Antibody Fv design against a BLUF domain-containing protein

The target was a BLUF domain-containing protein from Aurantimonadaceae, possibly a single domain of the full protein. Its binding site centered on a largely hydrophobic beta strand, flanked by helices carrying both nonpolar and acidic side chains.

Target sequence: MTIYRLAYVSRPSPEISADDLRRIAAIAARRNAELEITGILIHEFHRFTQLLEGPLDAIEALMVSIIADERHSGIRIFLQQSAEARSLSRWILWSDYDRTAMSAGELEVREEIVRAALESLAELDAERQSGLSPEPG

Starting antibody Fv: VH: EVQLVQSGAEVKKPGSSVKVSCKASGGTFRNYAISWVRQAPGQGLEWMGAIDLRSGTTNYAQKFQGRVTITADESTSTAYMELSSLRSEDTAVYYCARQGRYMPLIRYWGQGTLVTVSS VL: NFMLTQPHSVSESPGKTVTISCTRSSGNILFSYIQWYQQRPGSAPTTVIYENPGFPSGVPDRFSGSIDSSSNSASLTISGLKTEDEADYYCQSYDPRVQELVFGGGTKLTVL

Modelled complex:
């Protein structure tokens, strides 16, 4: 079975609490296990970054729900690809409030996806600033 | 300022190969990908493939798999597209384009290279 | 694989507003990177709009993009139409199943 990867960045609602994150994690861990979705949701510095890996149909159905979720805004997908193997064997929440113990391999994936998220945001900022604005006639 | 400057027009015979160059300036070469897109006379845009300039990973459209080779040379900030076993229907303008590594967005296009395949 | 379908041509008068559609044949447009390129006759394409799922692109002027999930389509809207806007317009998306960029067939905009 082909594994699909999708990653997005978003801005958490200002009202999001540690309890909200624990609730999100409990529901997501159960749901994602049933859907054969592995990945990581990272909450830090007023940003959500998530990597999802699994069947394409399951990821797309989940993304409809994620896009509609009012607990965050400004959702921006920055990675979509297929792969022969997963990079994570479970679904993890890692947050400023509550840091899950992770293996060295899992920490590497977290660092890579955060770096990719930041680079994609910088890329977009550069693209928007560098002459895409039409000049008044 | 970002520029993509391509090699000049070429006339080729059927069965031969062509290699088009695309020199990138402005910005850091390794921070993006280069796509190759062609346009036959009077036709639309057709994606051929891309190269991620950091990893060197290539990705080719199924239609061109086996005939196209995309490479890059960081020391000269130049990407290349080679198309082999040329036919008359390969007559087109070939564009290089700068694409994001994470976002499949093309911001900058080269000026185009006309390749004419005729006997 | 999916296709992106655009009208063959559209026309409108200077100062007016025109909308060019781009419809995805299968799958969900919300996950598409919808890009818009302008190509004047004899010239290379230029990028006029970025559009991510769920976001309008950061085009600050009379060009704007939108997504309509119910029709599975994206639209490029050009207000305050100028004669220099006369060109071919292409939408583009990405298919993660095959990791290919997919272009629409193009729309010829005539400004009369």

Every structure and binding outcome described here was computed, not measured. Numbering runs sequentially along each chain rather than following an antibody scheme. Binder residues are marked heavy or light, and all others belong to the target.

In the starting model, the light chain lay against target Ile77 and Gln80 on the strand and against the helix bearing Glu60, while heavy CDR-H3 reached Phe78 and the acidic helix bearing Glu119, Glu123 and Glu127. Each trial made two swaps in the parent sequence, meaning the best design so far, and was compared with it.

1. Heavy Met103→Tyr with light Tyr33→Gly was disfavored by the calculation. The new ring in CDR-H3 extended the methionine's contact with Phe78 to Ile77, Leu79 and Gln80. The glycine, however, gave up both packing and a backbone hydrogen bond at Ile77, and the Fv shifted, breaking the salt bridge from heavy Arg98 to Glu127. The wider packing apparently did not cover these losses.

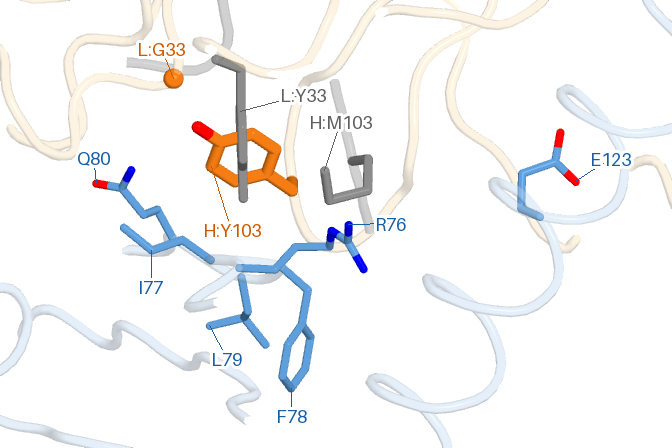
Heavy Met103→Tyr and light Tyr33→Gly near target Ile77, Phe78 and Gln80, with old side chains gray, new ones orange and target residues blue. Only one of the repeated predictions is pictured each time, with dashes for its possible hydrogen bonds; the discussion ignores those that don't recur across predictions.

2. For heavy Arg101→Glu with light Phe55→Arg, the predicted effect was strongly negative. Heavy Arg101 had made a backbone hydrogen bond to Glu123, while light Phe55 had no stable contact. The variant could not be placed reliably. Repulsion between the new glutamate and the acidic helix was a plausible cause, though the light swap may have contributed.

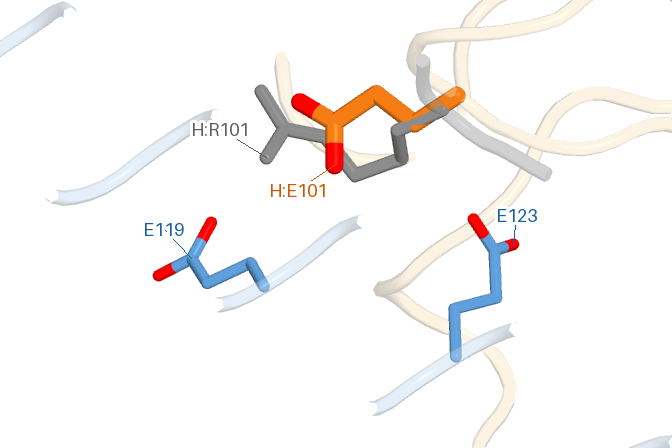
Heavy Arg101→Glu beside target Glu119 and Glu123.

3. Light Phe31→Val with light Tyr50→Thr left the prediction about level, and the parent sequence stayed. In CDR-L1, valine kept the contacts with Glu60, Met63 and Gln80 but no longer reached Val64 or Ile67. Threonine lost the framework tyrosine's packing against Glu127 and Leu132. The pose moved, and a new backbone pairing of heavy Tyr102 with Gln80 may have compensated.

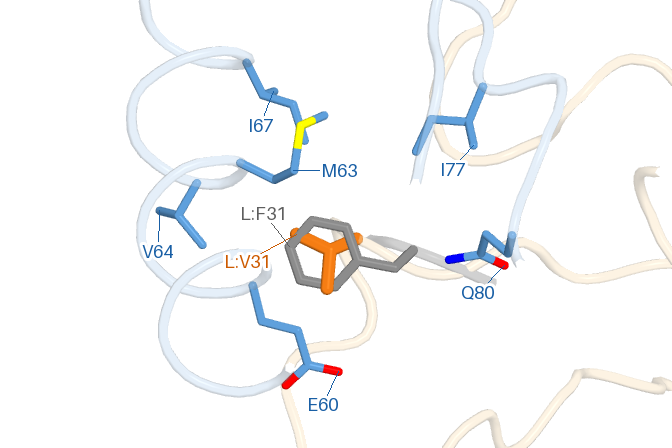
Light Phe31→Val with target Glu60, Met63, Val64 and Ile67.

4. The calculation strongly disfavored heavy Tyr102→Asn with light Tyr50→Met. Heavy Tyr102 had rested on Ala116, Glu119 and Ser120 and hydrogen-bonded to Glu119. In a shifted pose, asparagine engaged Leu79, Gln80 and Gln81 instead, while methionine found no steady partner. Since losing the light Tyr50 contacts had been tolerated in trial 3, removing the heavy-chain ring from the helix seemed the likelier cause.

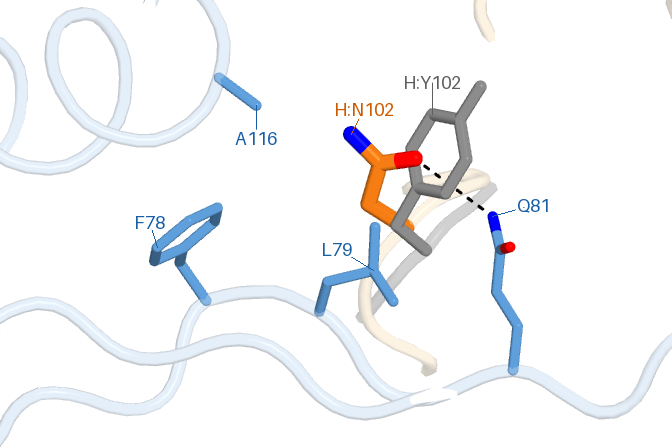
Heavy Tyr102→Asn near target Leu79, Gln81 and Ala116, with the old binder laid onto the new pose.

5. Light Tyr33→Phe with light Pro96→His had a negative predicted effect. Phenylalanine still touched Ile77 but lacked the hydroxyl that had bonded to its backbone. Histidine added Tyr4, Leu56 and Gln81 to the proline's contact with Gln80, while neighboring light Arg97 lost Tyr4 and Leu56. Either the missing hydrogen bond or a polar ring on this partly nonpolar patch could have been responsible.

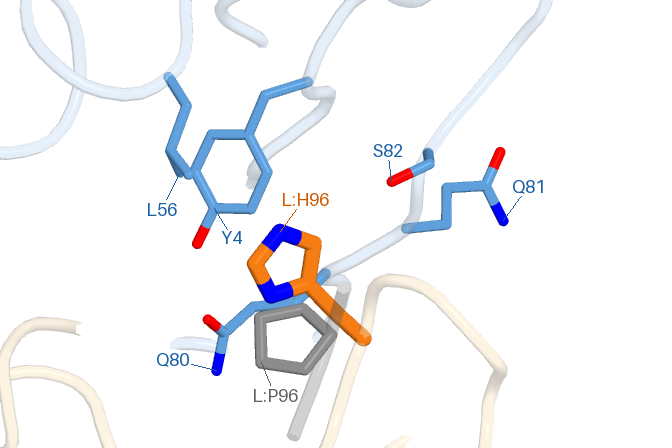
Light Pro96→His among target Tyr4, Leu56, Gln80 and Gln81.

6. Heavy Tyr102→Val with light Tyr50→Leu was heavily disfavored by the calculation. No dependable pose emerged, so new contacts could not be read. Valine has neither the reach nor the hydroxyl that the tyrosine had used at Glu119. This again suggested a need for heavy Tyr102, although light Tyr50 had changed on both occasions.

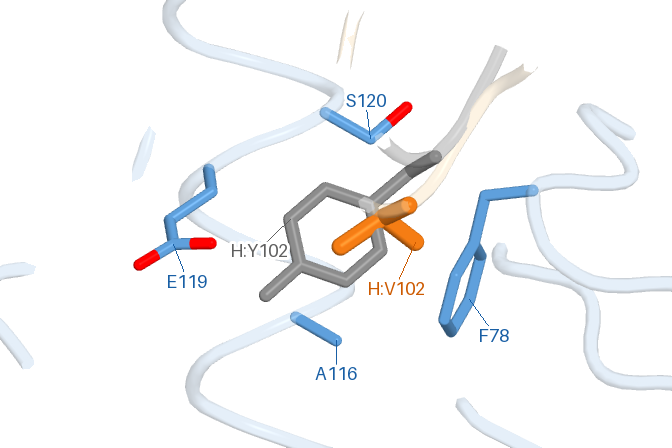
Heavy Tyr102→Val with target Phe78, Ala116, Glu119 and Ser120.

7. The predicted effect of light Tyr94→Gln with light Gln99→Leu was strongly negative. In CDR-L3, light Tyr94 had lain against Gln80 and hydrogen-bonded to its backbone, whereas light Gln99 only grazed Gln81 and Ser82. The variant's placement was uncertain, perhaps because the flexible glutamine could not replace a rigid ring as an anchor on the strand.

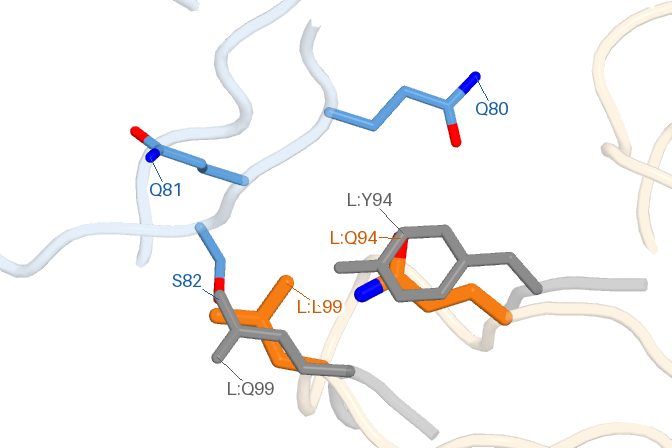
Light Tyr94→Gln and Gln99→Leu alongside target Gln80, Gln81 and Ser82.

8. Light Phe31→Tyr with light Tyr94→Arg was also strongly disfavored, and gave no trustworthy pose. The first swap added a hydroxyl near nonpolar Met63 and Ile67, and the second replaced the ring on Gln80 with a long, charged chain. Loss of light Tyr94 was the feature shared with trial 7, but neither trial isolated it.

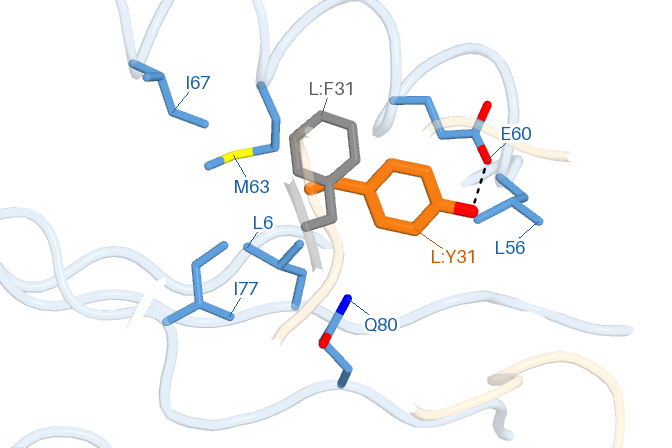
Light Phe31→Tyr near target Glu60, Met63, Ile67 and Gln80.

9. Light Phe31→Ile with light Pro96→Phe was strongly favored by the calculation, and both swaps entered the parent sequence. Isoleucine kept the same reduced set of contacts as valine had in trial 3. Where proline had touched only Gln80, phenylalanine also covered Tyr4, Leu6, Leu56 and Gln81, and light Arg97 gained a backbone hydrogen bond to Tyr4. Covering that patch with a hydrophobic ring was the likeliest explanation, though the swaps were not tested separately.

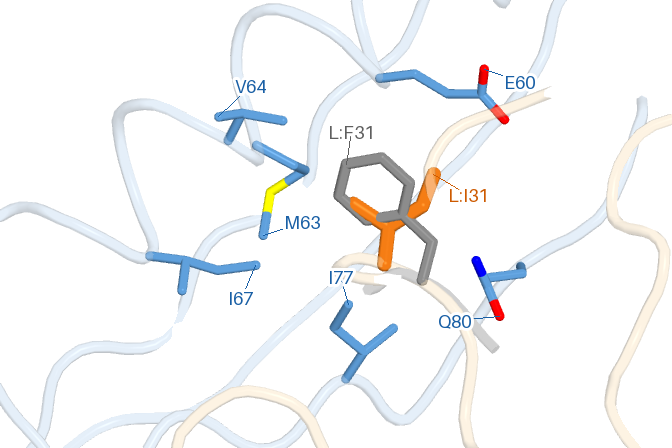
Light Phe31→Ile with target Glu60, Met63, Val64 and Gln80.

10. Heavy Asn31→Ser with light Asn52→Asp was neutral in the calculation and was not kept. Aspartate turned a packing contact with Arg76 into a salt bridge, while serine, like the asparagine before it, merely brushed Glu123. A bridge from heavy Arg54 to Glu119 disappeared, so one charge pair may simply have replaced another.

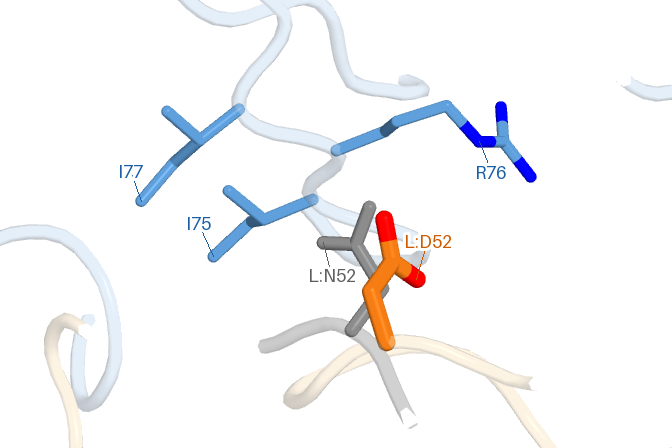
Light Asn52→Asp beside target Ile75, Arg76 and Ile77.

11. Heavy Arg107→Asn with light Tyr33→Asp made little predicted difference, leaving the parent sequence unchanged. The arginine had become peripheral, and asparagine supplied a hydrogen bond to Glu127. Aspartate lost the tyrosine's hold on Ile77, and light Ile31 lost its backbone bond to Gln80. Light Tyr33 therefore looked replaceable in this setting, despite trials 1 and 5.

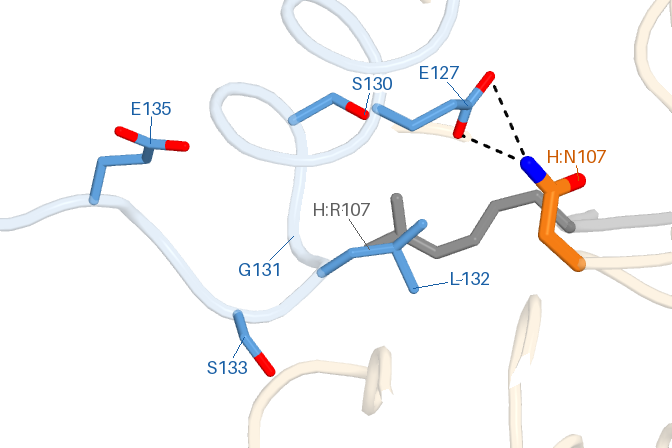
Heavy Arg107→Asn near target Glu127, Ser130, Gly131 and Leu132.

12. The calculation was indifferent to heavy Asn31→Ser with light Tyr50→Phe, and neither was carried forward. Serine again just skimmed Glu123, and the light-chain ring traded Leu132 for Glu127. The links from heavy Arg54 to Glu119 and light Ile31 to Gln80 were lost at no evident cost, suggesting that neither was essential.

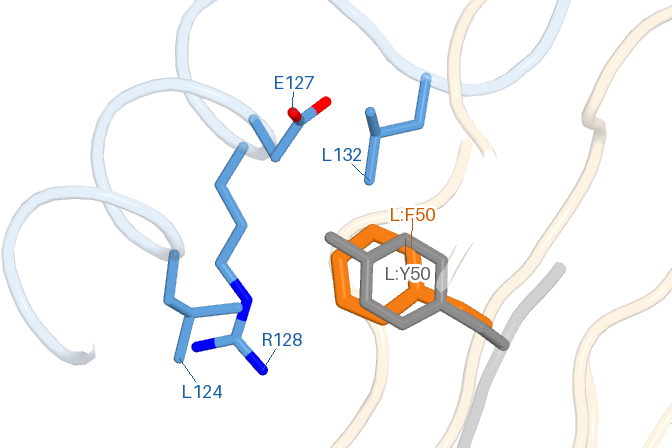
Light Tyr50→Phe with target Leu124, Glu127, Arg128 and Leu132.

13. Heavy Arg107→Tyr with light Phe55→Met had an essentially neutral predicted effect, so the parent sequence stood. Tyrosine settled against Glu127, which the arginine had scarcely reached. Methionine gave up the ring's packing on Gly74 and Leu124 for glancing contacts with Ile75 and Arg128. The gain and the loss may have canceled.

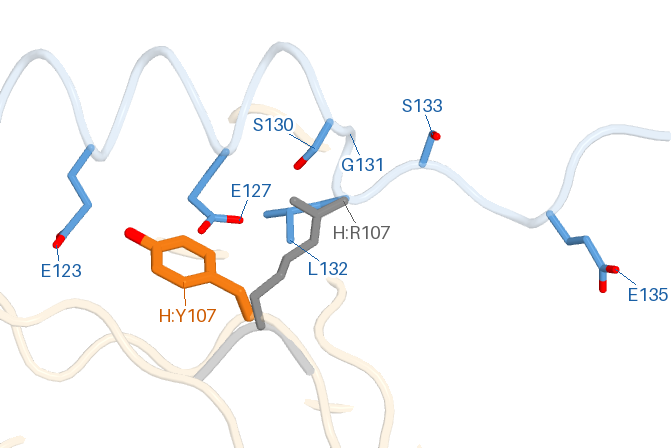
Heavy Arg107→Tyr near target Glu123, Glu127, Ser130 and Leu132.

14. For light Pro53→Thr with light Gln99→Asn, the predicted effect was negative. Threonine lost the proline's contact with Ile67. Light Gln99 had by now been packing against Gln81 and hydrogen-bonding to Ser82, and the shorter asparagine hardly reached either. Light Phe96 also left Leu6, and light Arg97 lost its bond to Tyr4. Loosening two loops probably outweighed a new salt bridge from light Glu51 to Arg76.

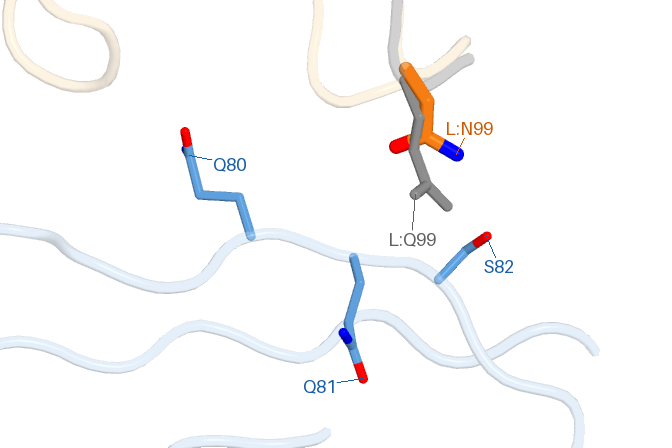
Light Gln99→Asn beside target Gln80, Gln81 and Ser82.

15. Light Ser32→Phe with light Gln99→Asn had a positive predicted effect, and this design became the parent sequence. Serine had made no lasting contact, whereas phenylalanine lay against Tyr4, Leu56 and Glu60. Asparagine kept a hydrogen bond to Ser82. As the pose shifted, heavy Arg101 exchanged its bond to Glu123 for a salt bridge with Glu119, and heavy Tyr102 moved from Phe78 to Leu79 and paired with the Gln80 backbone. Because the asparagine had also appeared in disfavored trial 14, the added ring was the more probable source of the gain.

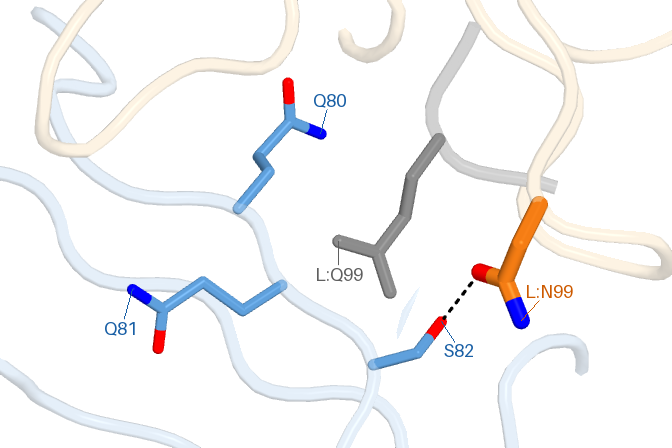
Light Gln99→Asn with target Gln80, Gln81 and Ser82.

16. Heavy Tyr108→Phe with light Phe96→Val was neither favored nor disfavored, and was not adopted. The heavy-chain ring went from grazing Glu123 to resting on Leu132. Valine held Tyr4 and Leu56 but released Gln80 and Gln81, while light Tyr94 regained packing and a hydrogen bond at Gln80. A smaller hydrophobic residue thus seemed adequate here, possibly because its neighbors compensated.

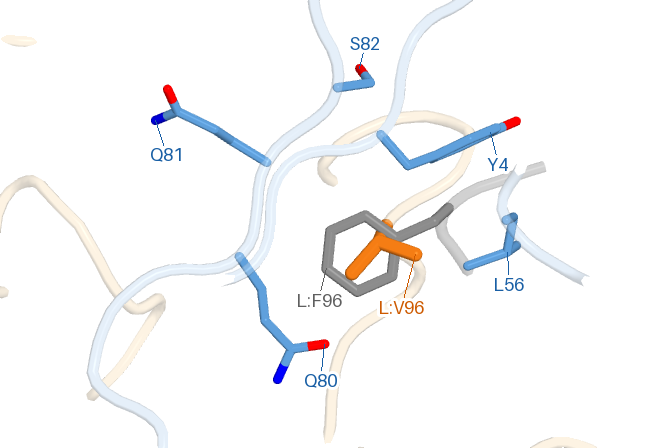
Light Phe96→Val among target Tyr4, Leu56, Gln80 and Gln81.

17. Heavy Tyr108→His with light Tyr50→Phe produced no appreciable predicted change, and the parent sequence was retained. Both tyrosines had sat at the fringe of the interface near Glu123, and neither replacement made steady contact. There was presumably little to lose at either position.

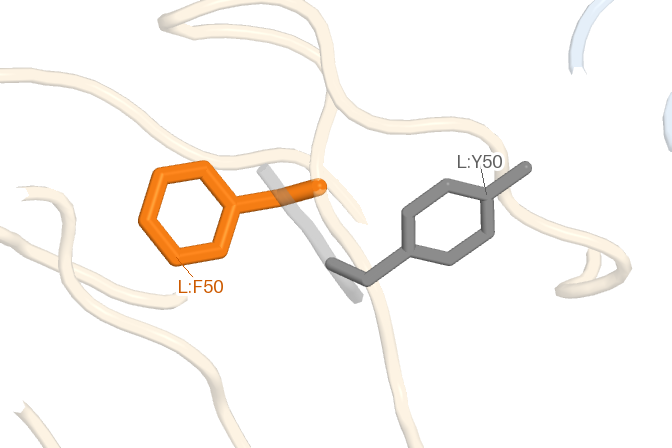
Light Tyr50→Phe, with the old binder laid onto the new pose and no target residue close enough to draw.

The best design overall came from trial 15 and was strongly favored by the calculation over the start, with a confidently predicted interface. It carried light Phe31→Ile, Ser32→Phe, Pro96→Phe and Gln99→Asn, with the heavy chain unchanged.

Final sequence: VH: EVQLVQSGAEVKKPGSSVKVSCKASGGTFRNYAISWVRQAPGQGLEWMGAIDLRSGTTNYAQKFQGRVTITADESTSTAYMELSSLRSEDTAVYYCARQGRYMPLIRYWGQGTLVTVSS VL: NFMLTQPHSVSESPGKTVTISCTRSSGNILIFYIQWYQQRPGSAPTTVIYENPGFPSGVPDRFSGSIDSSSNSASLTISGLKTEDEADYYCQSYDFRVNELVFGGGTKLTVL

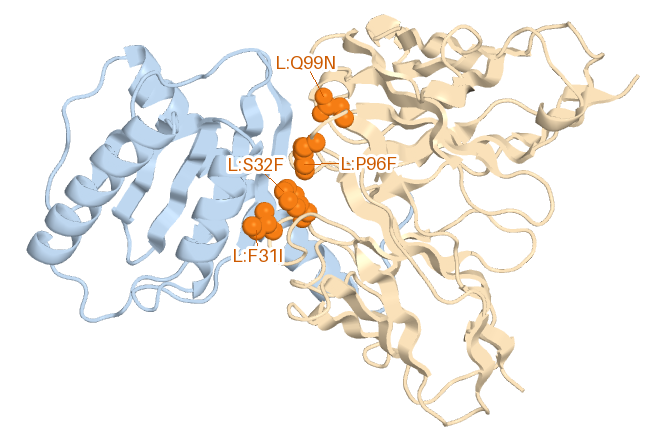
The final complex, with the target pale blue, the binder pale orange and side chains that differ from the start as orange spheres.

Against this target, the predictions favored hydrophobic cover over Tyr4 and Leu56. Both improvements placed a phenylalanine there, at light 96 and then light 32, although valine later sufficed at light 96. A branched nonpolar residue at light 31 was enough for Glu60 and Met63. Along the central strand, the favored design combined nonpolar packing from heavy Met103 with hydrogen bonds to the target backbone from light Tyr33 and heavy Tyr102, the latter also reaching Glu119. Complementary charges surrounded this core: heavy Arg101 and Arg107 faced the acidic helix, light Arg97 met Asp57, and light Glu51 met Arg76.

The predictions argued against replacing heavy Tyr102 or light Tyr94 with nonaromatic residues and against an acid at heavy 101. Those warnings came from paired swaps in the starting design, and light Tyr94 was no longer a main contact in the final one. Added contacts around target Glu127 and Leu132 brought no net predicted benefit.